# Mutations in a nanobody against an AlpA-family transcriptional regulator from *Actinoplanes*

The target was a transcriptional regulator of the AlpA family from *Actinoplanes*, and the sequence used may be one domain of it.

Target sequence: MTHDYSWGVPRYLMGAGEIAKRLGLSRQRVQQLAERDDWPEPYDELAMGRVWLIADIEGWIQRQRTGQQPGEPPPDD

Starting nanobody, numbered sequentially along the chain shown: EVQLVESGGGLVQTGDSLRLSCAASGSIFDKYHLAWFRQAPGKQRELVARVFPSGITEYADFAKVRFTISRDTAKQTVYLQMSSLRPEDTAVYYCAVRRHRSFYWGQGTQVTVSS

Structure prediction before any mutation:
């Protein structure tokens, strides 16, 4: 469990490019994934684009791999 | 939609502790982050602390030492433990959920710290 002091502010952020590299996908494909309801909310949005916490993206990846939501993707429910 | 209900506010003395609670309806902890904001009279609403889906937390500078955000995912509840309270902490405290660049707010709970 993360214990947060001033030094605990997350240092590890990802934009779509970093996520694309992590997933082995194009940036465009990542931006499509980011429109889905199950995608984590961004940490912030900068002039150059949205950024996410690495830990939030890793949690999303784990949920996809464990099959916690069978039928994902797509959630064309 | 998500509904947020804050509780735990009140009148306290300088140096006291107080725990605020925010009960959330719906399943929110795996994709949304929750935050506490506060608004003192005549001032803009300001972030106090937030917790992300991963459980990582972040605090405003004034809150880093004295306040702790936590959550109980089974109860769908977020807490703000406030200690060493000061008169400048007097404000309405709001629970909020961030979705799509916007915050959705609870009704607020008043915290008043007398000297």
């Amino acid at each position: 469990m993360t214990h947060d002091y001033s030094w605990g502010v997350p240092r590890y952020l990802m934009g779509a490019g970093e996520i694309a590299k992590r997933l082995g996908l194009s940036r465009q494909r990542v931006q499509q994934l980011a429109e889905r309801d199950d995608w984590p909310e961004p940490y912030d949005e900068l002039a150059m684009g949205r950024v996410w916490l690495i830990a939030d993206i890793e949690g999303w990846i784990q949920r996809q791999r464990t099959g916690q939501q069978p039928g994902e993707p797509p959630p064309d429910d | 939609e998500v509904q947020l209900v804050e509780s735990g506010g009140g009148l306290v003395q300088t140096g006291d502790s107080l725990r605020l609670s925010c009960a959330a309806s719906g399943s929110i902890f795996d994709k949304y982050h929750l935050a506490w904001f506060r608004q003192a009279p005549g001032k803009q609403r300001e972030l106090v602390a937030r917790v992300f889906p991963s459980g990582i937390t972040e605090y405003a500078d004034f809150a880093k030492v004295r306040f702790t955000i936590s959550r109980d995912t089974a109860k769908q509840t977020v807490y703000l433990q406030m200690s060493s309270l000061r008169p400048e902490d007097t404000a309405v405290y709001y629970c909020a959920v961030r979705r799509h660049r916007s915050f959705y707010w609870g009704q607020g709970t008043q915290v008043t710290v007398s000297s």

All structures and binding effects described here were calculated; none was measured in an experiment.

## 1. Y59F/H100R

The first mutant combined Y59F in CDR2 with H100R in CDR3. Its predicted affinity was higher than that of the starting nanobody, and it became the working design. Position 59 had no steady target contact before or after. H100 had offered only a backbone hydrogen bond to the target's E41. R100 kept that bond, while its side chain added a salt bridge with E35 and hydrogen bonds to the backbone of E35 and R36. The pose also shifted: D30 now paired with the target's R63, K31 with D37, and H33 reached the backbone of E41, while Y32 lost its packing on E41. The gain probably owed something to the positive charge of arginine near acidic E35, though the two mutations were not separated.

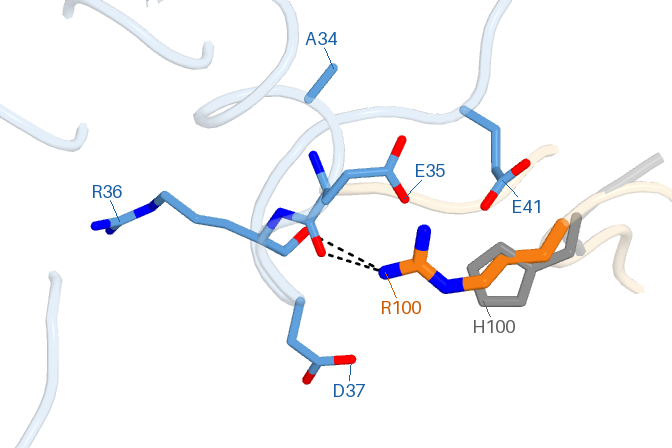
Close-up of H100R, with the old side chain in gray, the new one in orange and target residues A34, E35, R36, D37 and E41 in blue. In every panel, a dashed line is a polar contact in that particular model; the text counts only contacts that most of the models share.

## 2. E58D/R100M

This mutant shortened an acidic CDR2 side chain, E58D, and replaced the new CDR3 arginine, R100M. The modelled interface deteriorated sharply, and the working design was kept. E58 had formed a salt bridge with the target's R11, packed on R11 and Y43, and hydrogen-bonded to Y43. R100 had held E35 and the backbone of R36. The mutant had no reliably predicted pose, so its new contacts cannot be described. Methionine carries no charge and could not have replaced the salt bridge to E35, which may have contributed, but the pair does not show which mutation did the harm.

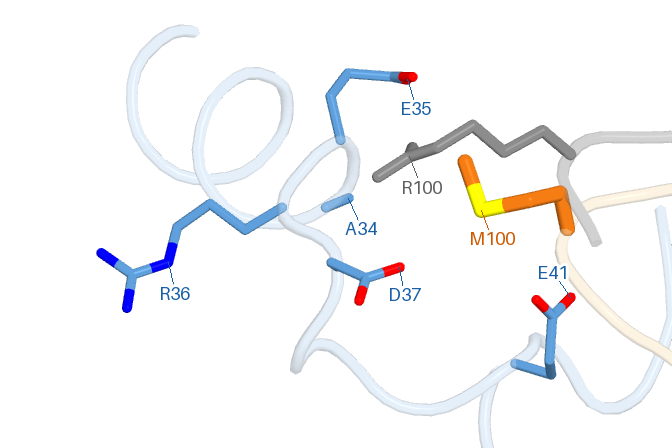
Close-up of R100M, with target residues A34, E35, R36, D37 and E41.

## 3. F52Y/E58V

Both mutations lay in CDR2: F52Y added a hydroxyl to an aromatic ring, and E58V removed a charge. Predicted affinity was essentially unchanged, and the mutant was not carried forward. Y52 packed on the target's Y43 and L53 just as F52 had, which fits the similarity of the two rings. V58 made no steady contact, so the interactions of E58 with R11 and Y43 disappeared. Elsewhere, P53 packed on P40 and R99 on E41, while I56 lost L53 and the salt bridges of R100 with E35 and R101 with E45 were gone. How these changes balanced out cannot be read from the contacts.

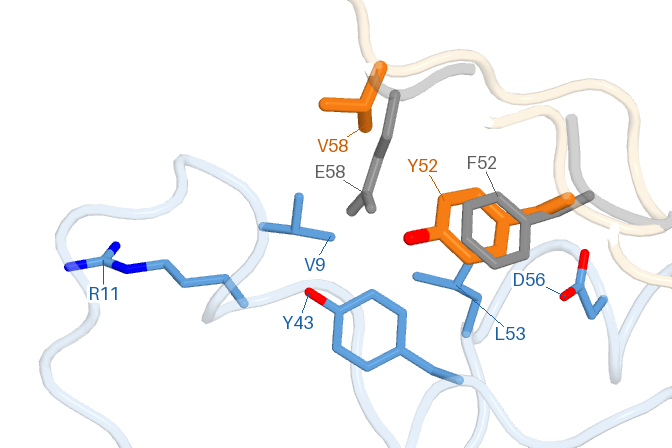
Close-up of F52Y and E58V, with target residues V9, R11, Y43, L53 and D56.

## 4. R100N

Here R100N was tested alone. The mutant was expected to be a weaker binder, so the working design stood. N100 kept the backbone hydrogen bond to the target's E41 but lost every side-chain interaction with E35 and R36. Y32 regained packing on E41, while the nanobody's R101 came close to the target's R50, a residue of like charge. The likeliest reason for the decline is that asparagine, shorter and uncharged, could not replace what arginine had supplied.

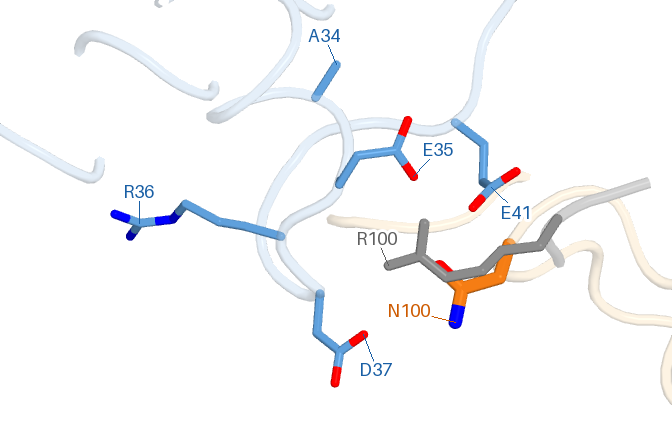
Close-up of R100N, with target residues A34, E35, R36, D37 and E41.

## 5. R100Y

The same position then received an aromatic residue, R100Y, again as a single mutation. Predicted affinity was far lower, and the mutant was set aside. R100 had been bonded to E35, to the backbone of R36 and, through its own backbone, to E41. No dependable pose emerged for Y100, so it is unknown which of these contacts survived. Tyrosine is large but uncharged, which suggests that size alone did not make up for the missing positive charge.

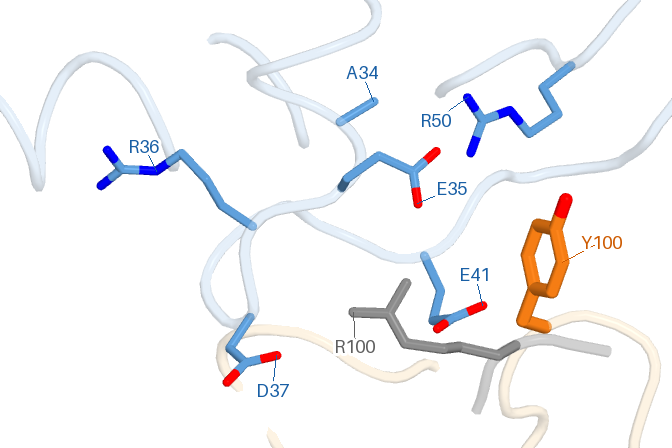
Close-up of R100Y, with target residues A34, E35, R36, D37, E41 and R50.

## 6. E58Q/R99F

This mutant neutralized one charge in CDR2, E58Q, and another in CDR3, R99F. The modelled interface became much worse, and the working design remained in place. E58 had contacted the target's R11 and Y43, and R99 had formed a salt bridge with D37. The prediction gave no trustworthy placement for either replacement. Phenylalanine cannot pair with an acidic residue, so the loss at position 99 is a plausible contributor, but the mutations were made together and neither can be blamed on its own.

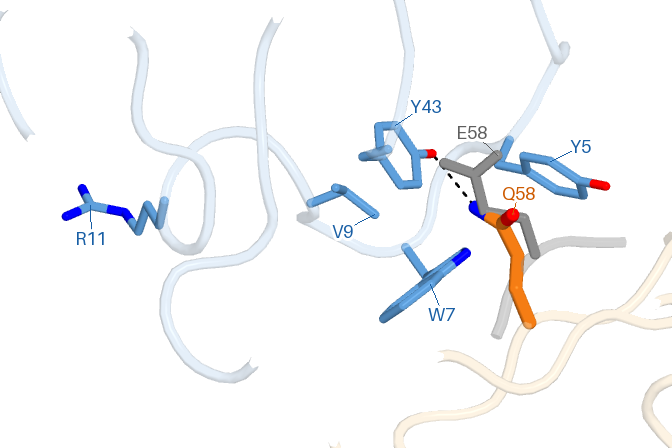
Close-up of E58Q, with target residues Y5, W7, V9, R11 and Y43.

## 7. H33V/I56R

H33V removed a polar ring from CDR1, and I56R put a long, charged side chain into CDR2. The mutant was expected to bind more weakly than the working design, which was retained. H33 had hydrogen-bonded to the backbone of the target's E41 and P42 and packed on E41 and Y43; V33 had no steady contact. R56 gave up the packing of I56 on L53 but gained a salt bridge with D44 and a hydrogen bond to the backbone of E45. The nanobody also settled in a different pose. It appears that the new charge pairing did not compensate for what was lost, including the hydrogen bonds that valine's side chain cannot make.

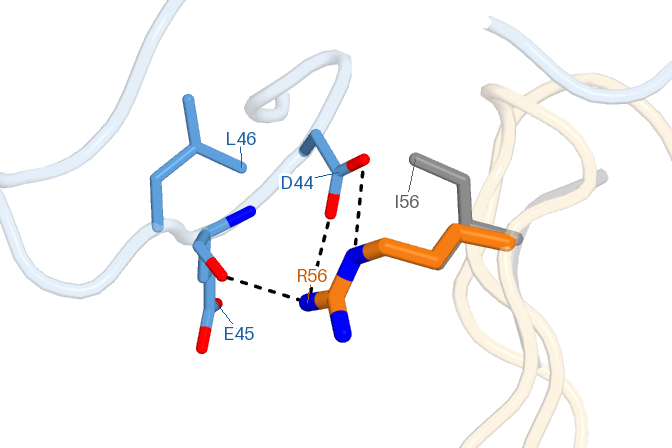
Close-up of I56R, with the old binder laid onto the new pose and target residues D44, E45 and L46.

## 8. K31N/I56R

I56R appeared again, this time with K31N in CDR1. Predicted affinity fell a long way, and the mutant was not adopted. K31 had been a busy residue: it formed a salt bridge with the target's D37, hydrogen-bonded to that residue's backbone, packed on D37 and D38, and shared a backbone-to-backbone hydrogen bond with E41. I56 had packed on L53. The new contacts could not be modelled with confidence. Asparagine has no charge to offer D37, which may explain part of the fall, although I56R was also present.

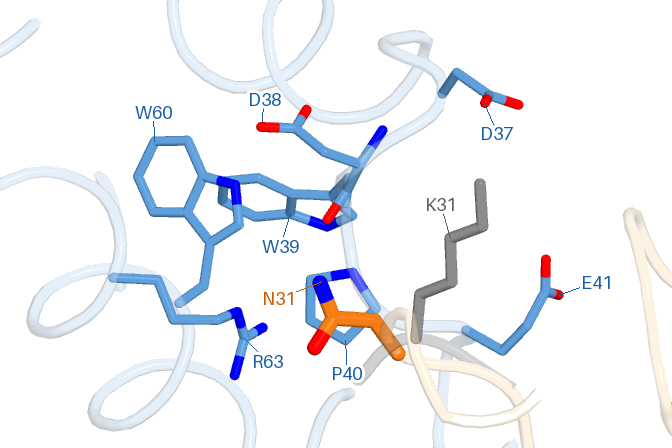
Close-up of K31N, with the variant laid onto the earlier design's pose and target residues D37, D38, W39, P40, E41, W60 and R63.

## 9. S54R/R99K

This mutant placed a large, charged residue in CDR2, S54R, and exchanged one basic residue for another in CDR3, R99K. It was expected to be a much weaker binder, and the working design was unchanged. S54 had packed on the target's A55 and D56 and hydrogen-bonded to D56 through both backbone and side chain. R99 had paired with D37. The model offered no firm pose for the mutant. Since lysine keeps the positive charge, the bulk of R54 is one possible cause, but this pair could not settle the matter.

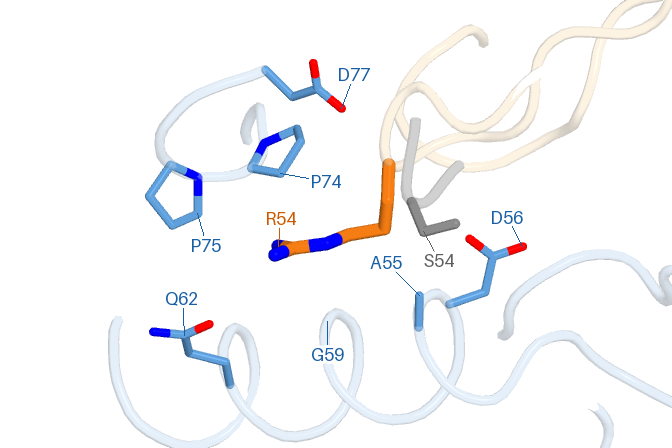
Close-up of S54R, with target residues A55, D56, G59, Q62, P74, P75 and D77.

## 10. R50F/R99Y

Two arginines were replaced by aromatic residues: R50F in CDR2 and R99Y in CDR3. The modelled interface deteriorated severely, leaving the working design as it was. The nanobody's R50 had made only slight contact with the target's Y43, whereas R99 had formed a salt bridge with D37. Neither new residue could be placed with confidence. The mutant lost two positive charges near a target surface rich in acidic residues, which may have counted against it, but the separate effects remain unknown.

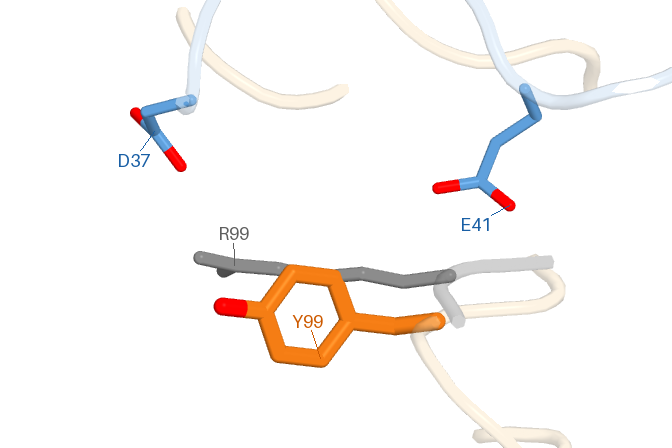
Close-up of R99Y, with the variant laid onto the earlier design's pose and target residues D37 and E41.

## 11. R50K

R50K was a single, conservative mutation in CDR2. Predicted affinity was higher, and the mutant became the new working design. The slight contact between the nanobody's R50 and the target's Y43 disappeared, and K50 made no steady contact of its own. Positive charge was preserved, but the recorded contacts do not explain the improvement.

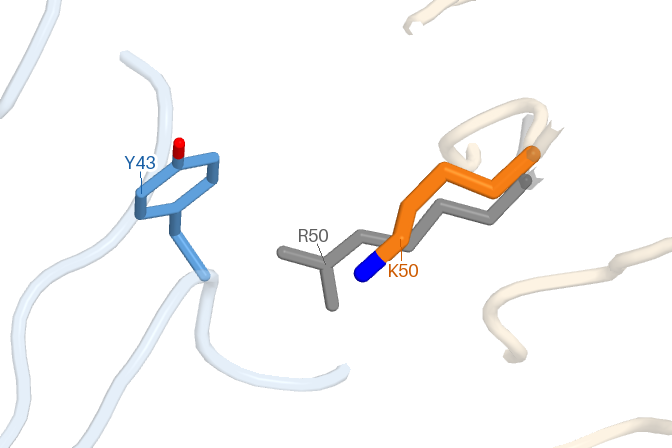
Close-up of R50K, with target residue Y43.

## 12. F52W

F52W enlarged the aromatic side chain at position 52 of CDR2. The mutant was expected to be a far weaker binder and was not carried forward. F52 had packed on the target's Y43 and L53, but no reliable pose was obtained for W52. Tryptophan is bulkier than phenylalanine or the tyrosine tried earlier, so this packing site may have little room for a larger ring.

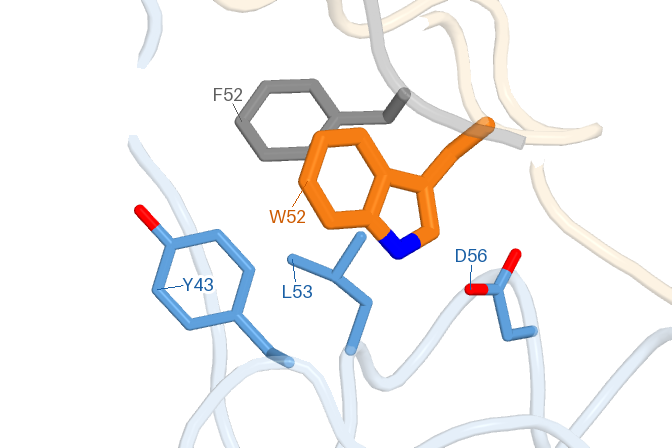
Close-up of F52W, with target residues Y43, L53 and D56.

## 13. S54R

S54R, seen earlier beside R99K, was now tested alone. Predicted affinity was again far lower, and the working design was kept. The mutation replaced a small residue that packed on the target's A55 and D56 and hydrogen-bonded to D56. The placement of R54 was too uncertain to interpret. Because a positive charge near D56 might have seemed favorable, the size of arginine is the more likely problem. The single mutant also showed that S54R was damaging without any change at position 99.

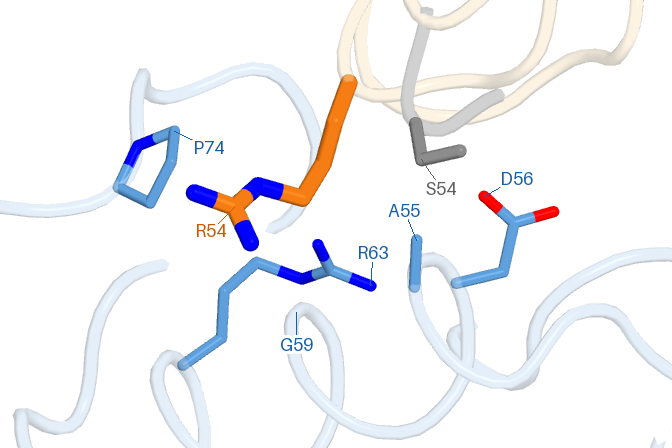
Close-up of S54R, with target residues A55, D56, G59, R63 and P74.

## 14. Y32S/F103Y

This mutant made CDR1 smaller at one position, Y32S, and added a hydroxyl in CDR3, F103Y. The modelled interface improved, and the mutant replaced the working design. Neither original residue had a steady target contact. S32 touched the target's E41 only lightly, and Y103 made no steady contact. Elsewhere, the backbone of R101 gained a hydrogen bond to E41. That bond may have helped, but the contacts do not show which mutation was responsible for the improvement.

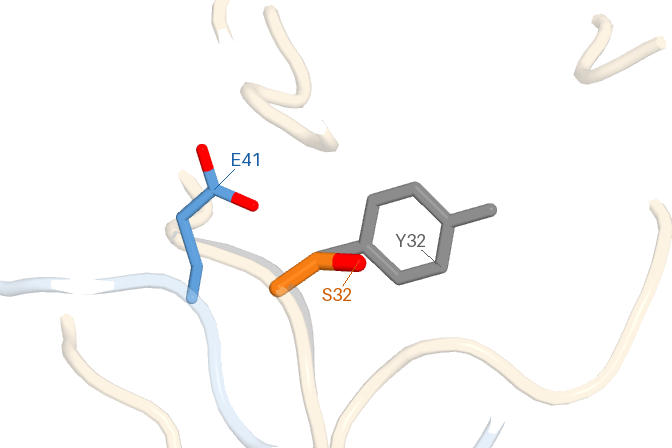
Close-up of Y32S, with target residue E41.

## 15. I28T/I56F

I28T introduced a polar residue in CDR1, while I56F placed an aromatic ring in CDR2. Predicted affinity was much lower, and the working design stayed in place. Position 28 had no steady contact in either version. I56 had only brushed the target's L53 and A55, whereas F56 packed on L53. R100 also gained a salt bridge with D37. Against this, D30 lost its backbone hydrogen bond to R63 and its packing there, and the side chain of K31 lost its hydrogen bond to the backbone of D37. These CDR1 losses may have outweighed the added packing.

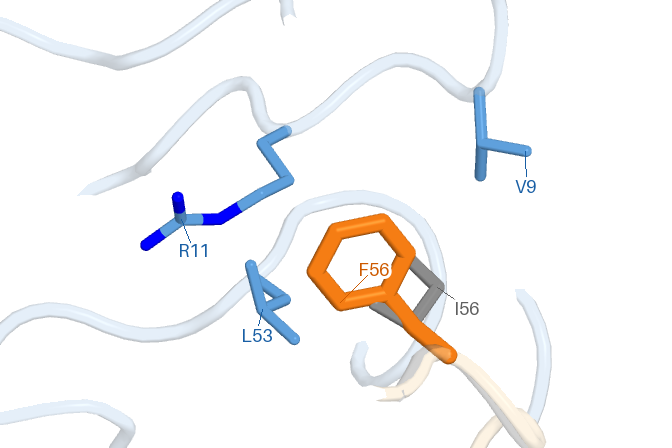
Close-up of I56F, with the old binder laid onto the new pose and target residues V9, R11 and L53.

## 16. H33I

H33I tested a hydrophobic residue alone at position 33 of CDR1. The mutant was expected to bind far more weakly, and the working design was retained. H33 had hydrogen-bonded to the backbone of the target's E41 and P42 while packing on E41 and Y43. I33 had no confidently modelled contacts. Isoleucine's side chain cannot form hydrogen bonds, which probably matters here and also fits the weaker prediction for the earlier mutant containing H33V.

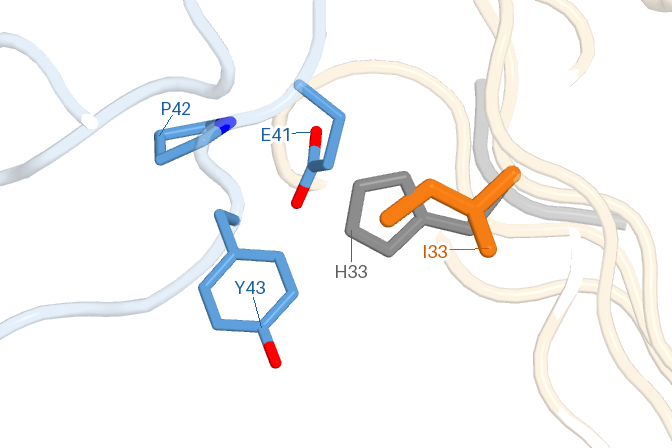
Close-up of H33I, with the variant laid onto the earlier design's pose and target residues E41, P42 and Y43.

## 17. F52R/R100P

The last mutant replaced an aromatic residue with a charged one, F52R, and a charged residue with proline, R100P. The modelled interface deteriorated greatly, so the working design was not replaced. F52 had packed on the target's Y43 and L53. R100 had hydrogen-bonded through its side chain to the backbone of E35 and R36, and through its backbone to E41. No secure pose was available for the mutant. Proline's side chain cannot form the hydrogen bonds that arginine made, a likely handicap, but F52R may have contributed as well.

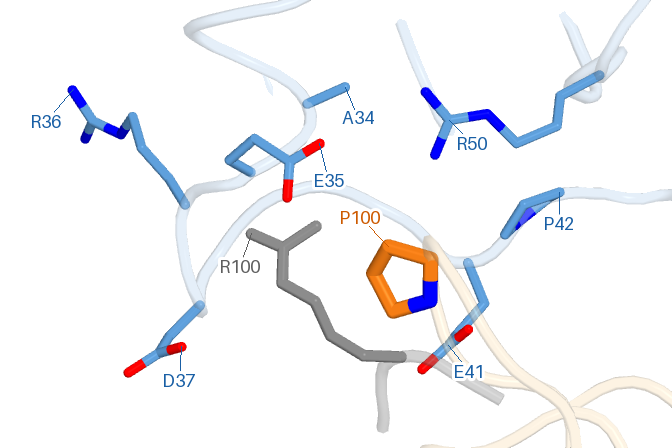
Close-up of R100P, with target residues A34, E35, R36, D37, E41, P42 and R50.

## The final design and what this target wants

The best design overall was the Y32S/F103Y mutant, which also carried Y59F, H100R and R50K. It was predicted to bind far better than the starting nanobody, although its modelled interface was only moderately certain.

Final nanobody sequence: EVQLVESGGGLVQTGDSLRLSCAASGSIFDKSHLAWFRQAPGKQRELVAKVFPSGITEFADFAKVRFTISRDTAKQTVYLQMSSLRPEDTAVYYCAVRRRRSYYWGQGTQVTVSS

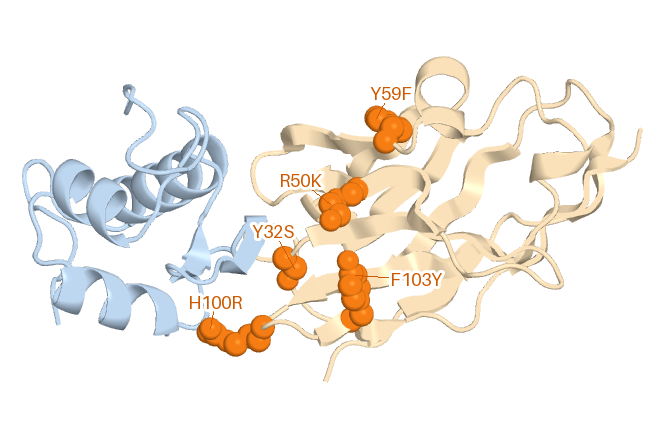
The whole final complex, with the target in pale blue, the binder in pale orange and the side chains that differ from the start as orange spheres.

The predictions favor a binder that brings positive charge to the target's acidic surface around E35, D37, E41 and E45. In the final model, K31 paired with D37, R98 and R99 with E41, and R101 with E45. Position 100 favored arginine, whose side chain held the backbone of E35 and R36; asparagine and tyrosine were each worse there as single mutations. K31 and R99 also look worth keeping, but their replacements were tested only alongside other changes.

Charge was not enough everywhere. Position 54 favored small, polar serine beside A55 and D56, and arginine alone was strongly unfavorable. Position 33 favored histidine, which combined hydrogen bonding with packing near E41, P42 and Y43; isoleucine alone was much worse. Position 52 favored phenylalanine against Y43 and L53. Tyrosine kept that packing in a mutant predicted to be no better or worse, while tryptophan alone was poorly tolerated.

Other positions call for more caution. Lysine was preferred to arginine at position 50, for reasons the contacts do not reveal. The contribution of E58 is uncertain, because valine there, paired with F52Y, left the prediction almost unchanged. Arginine and phenylalanine at position 56 appeared only in weaker mutants, always with a second mutation. The clearest things to avoid are an uncharged replacement for R100, a bulky one for S54, a purely hydrophobic one for H33 and an oversized ring at position 52.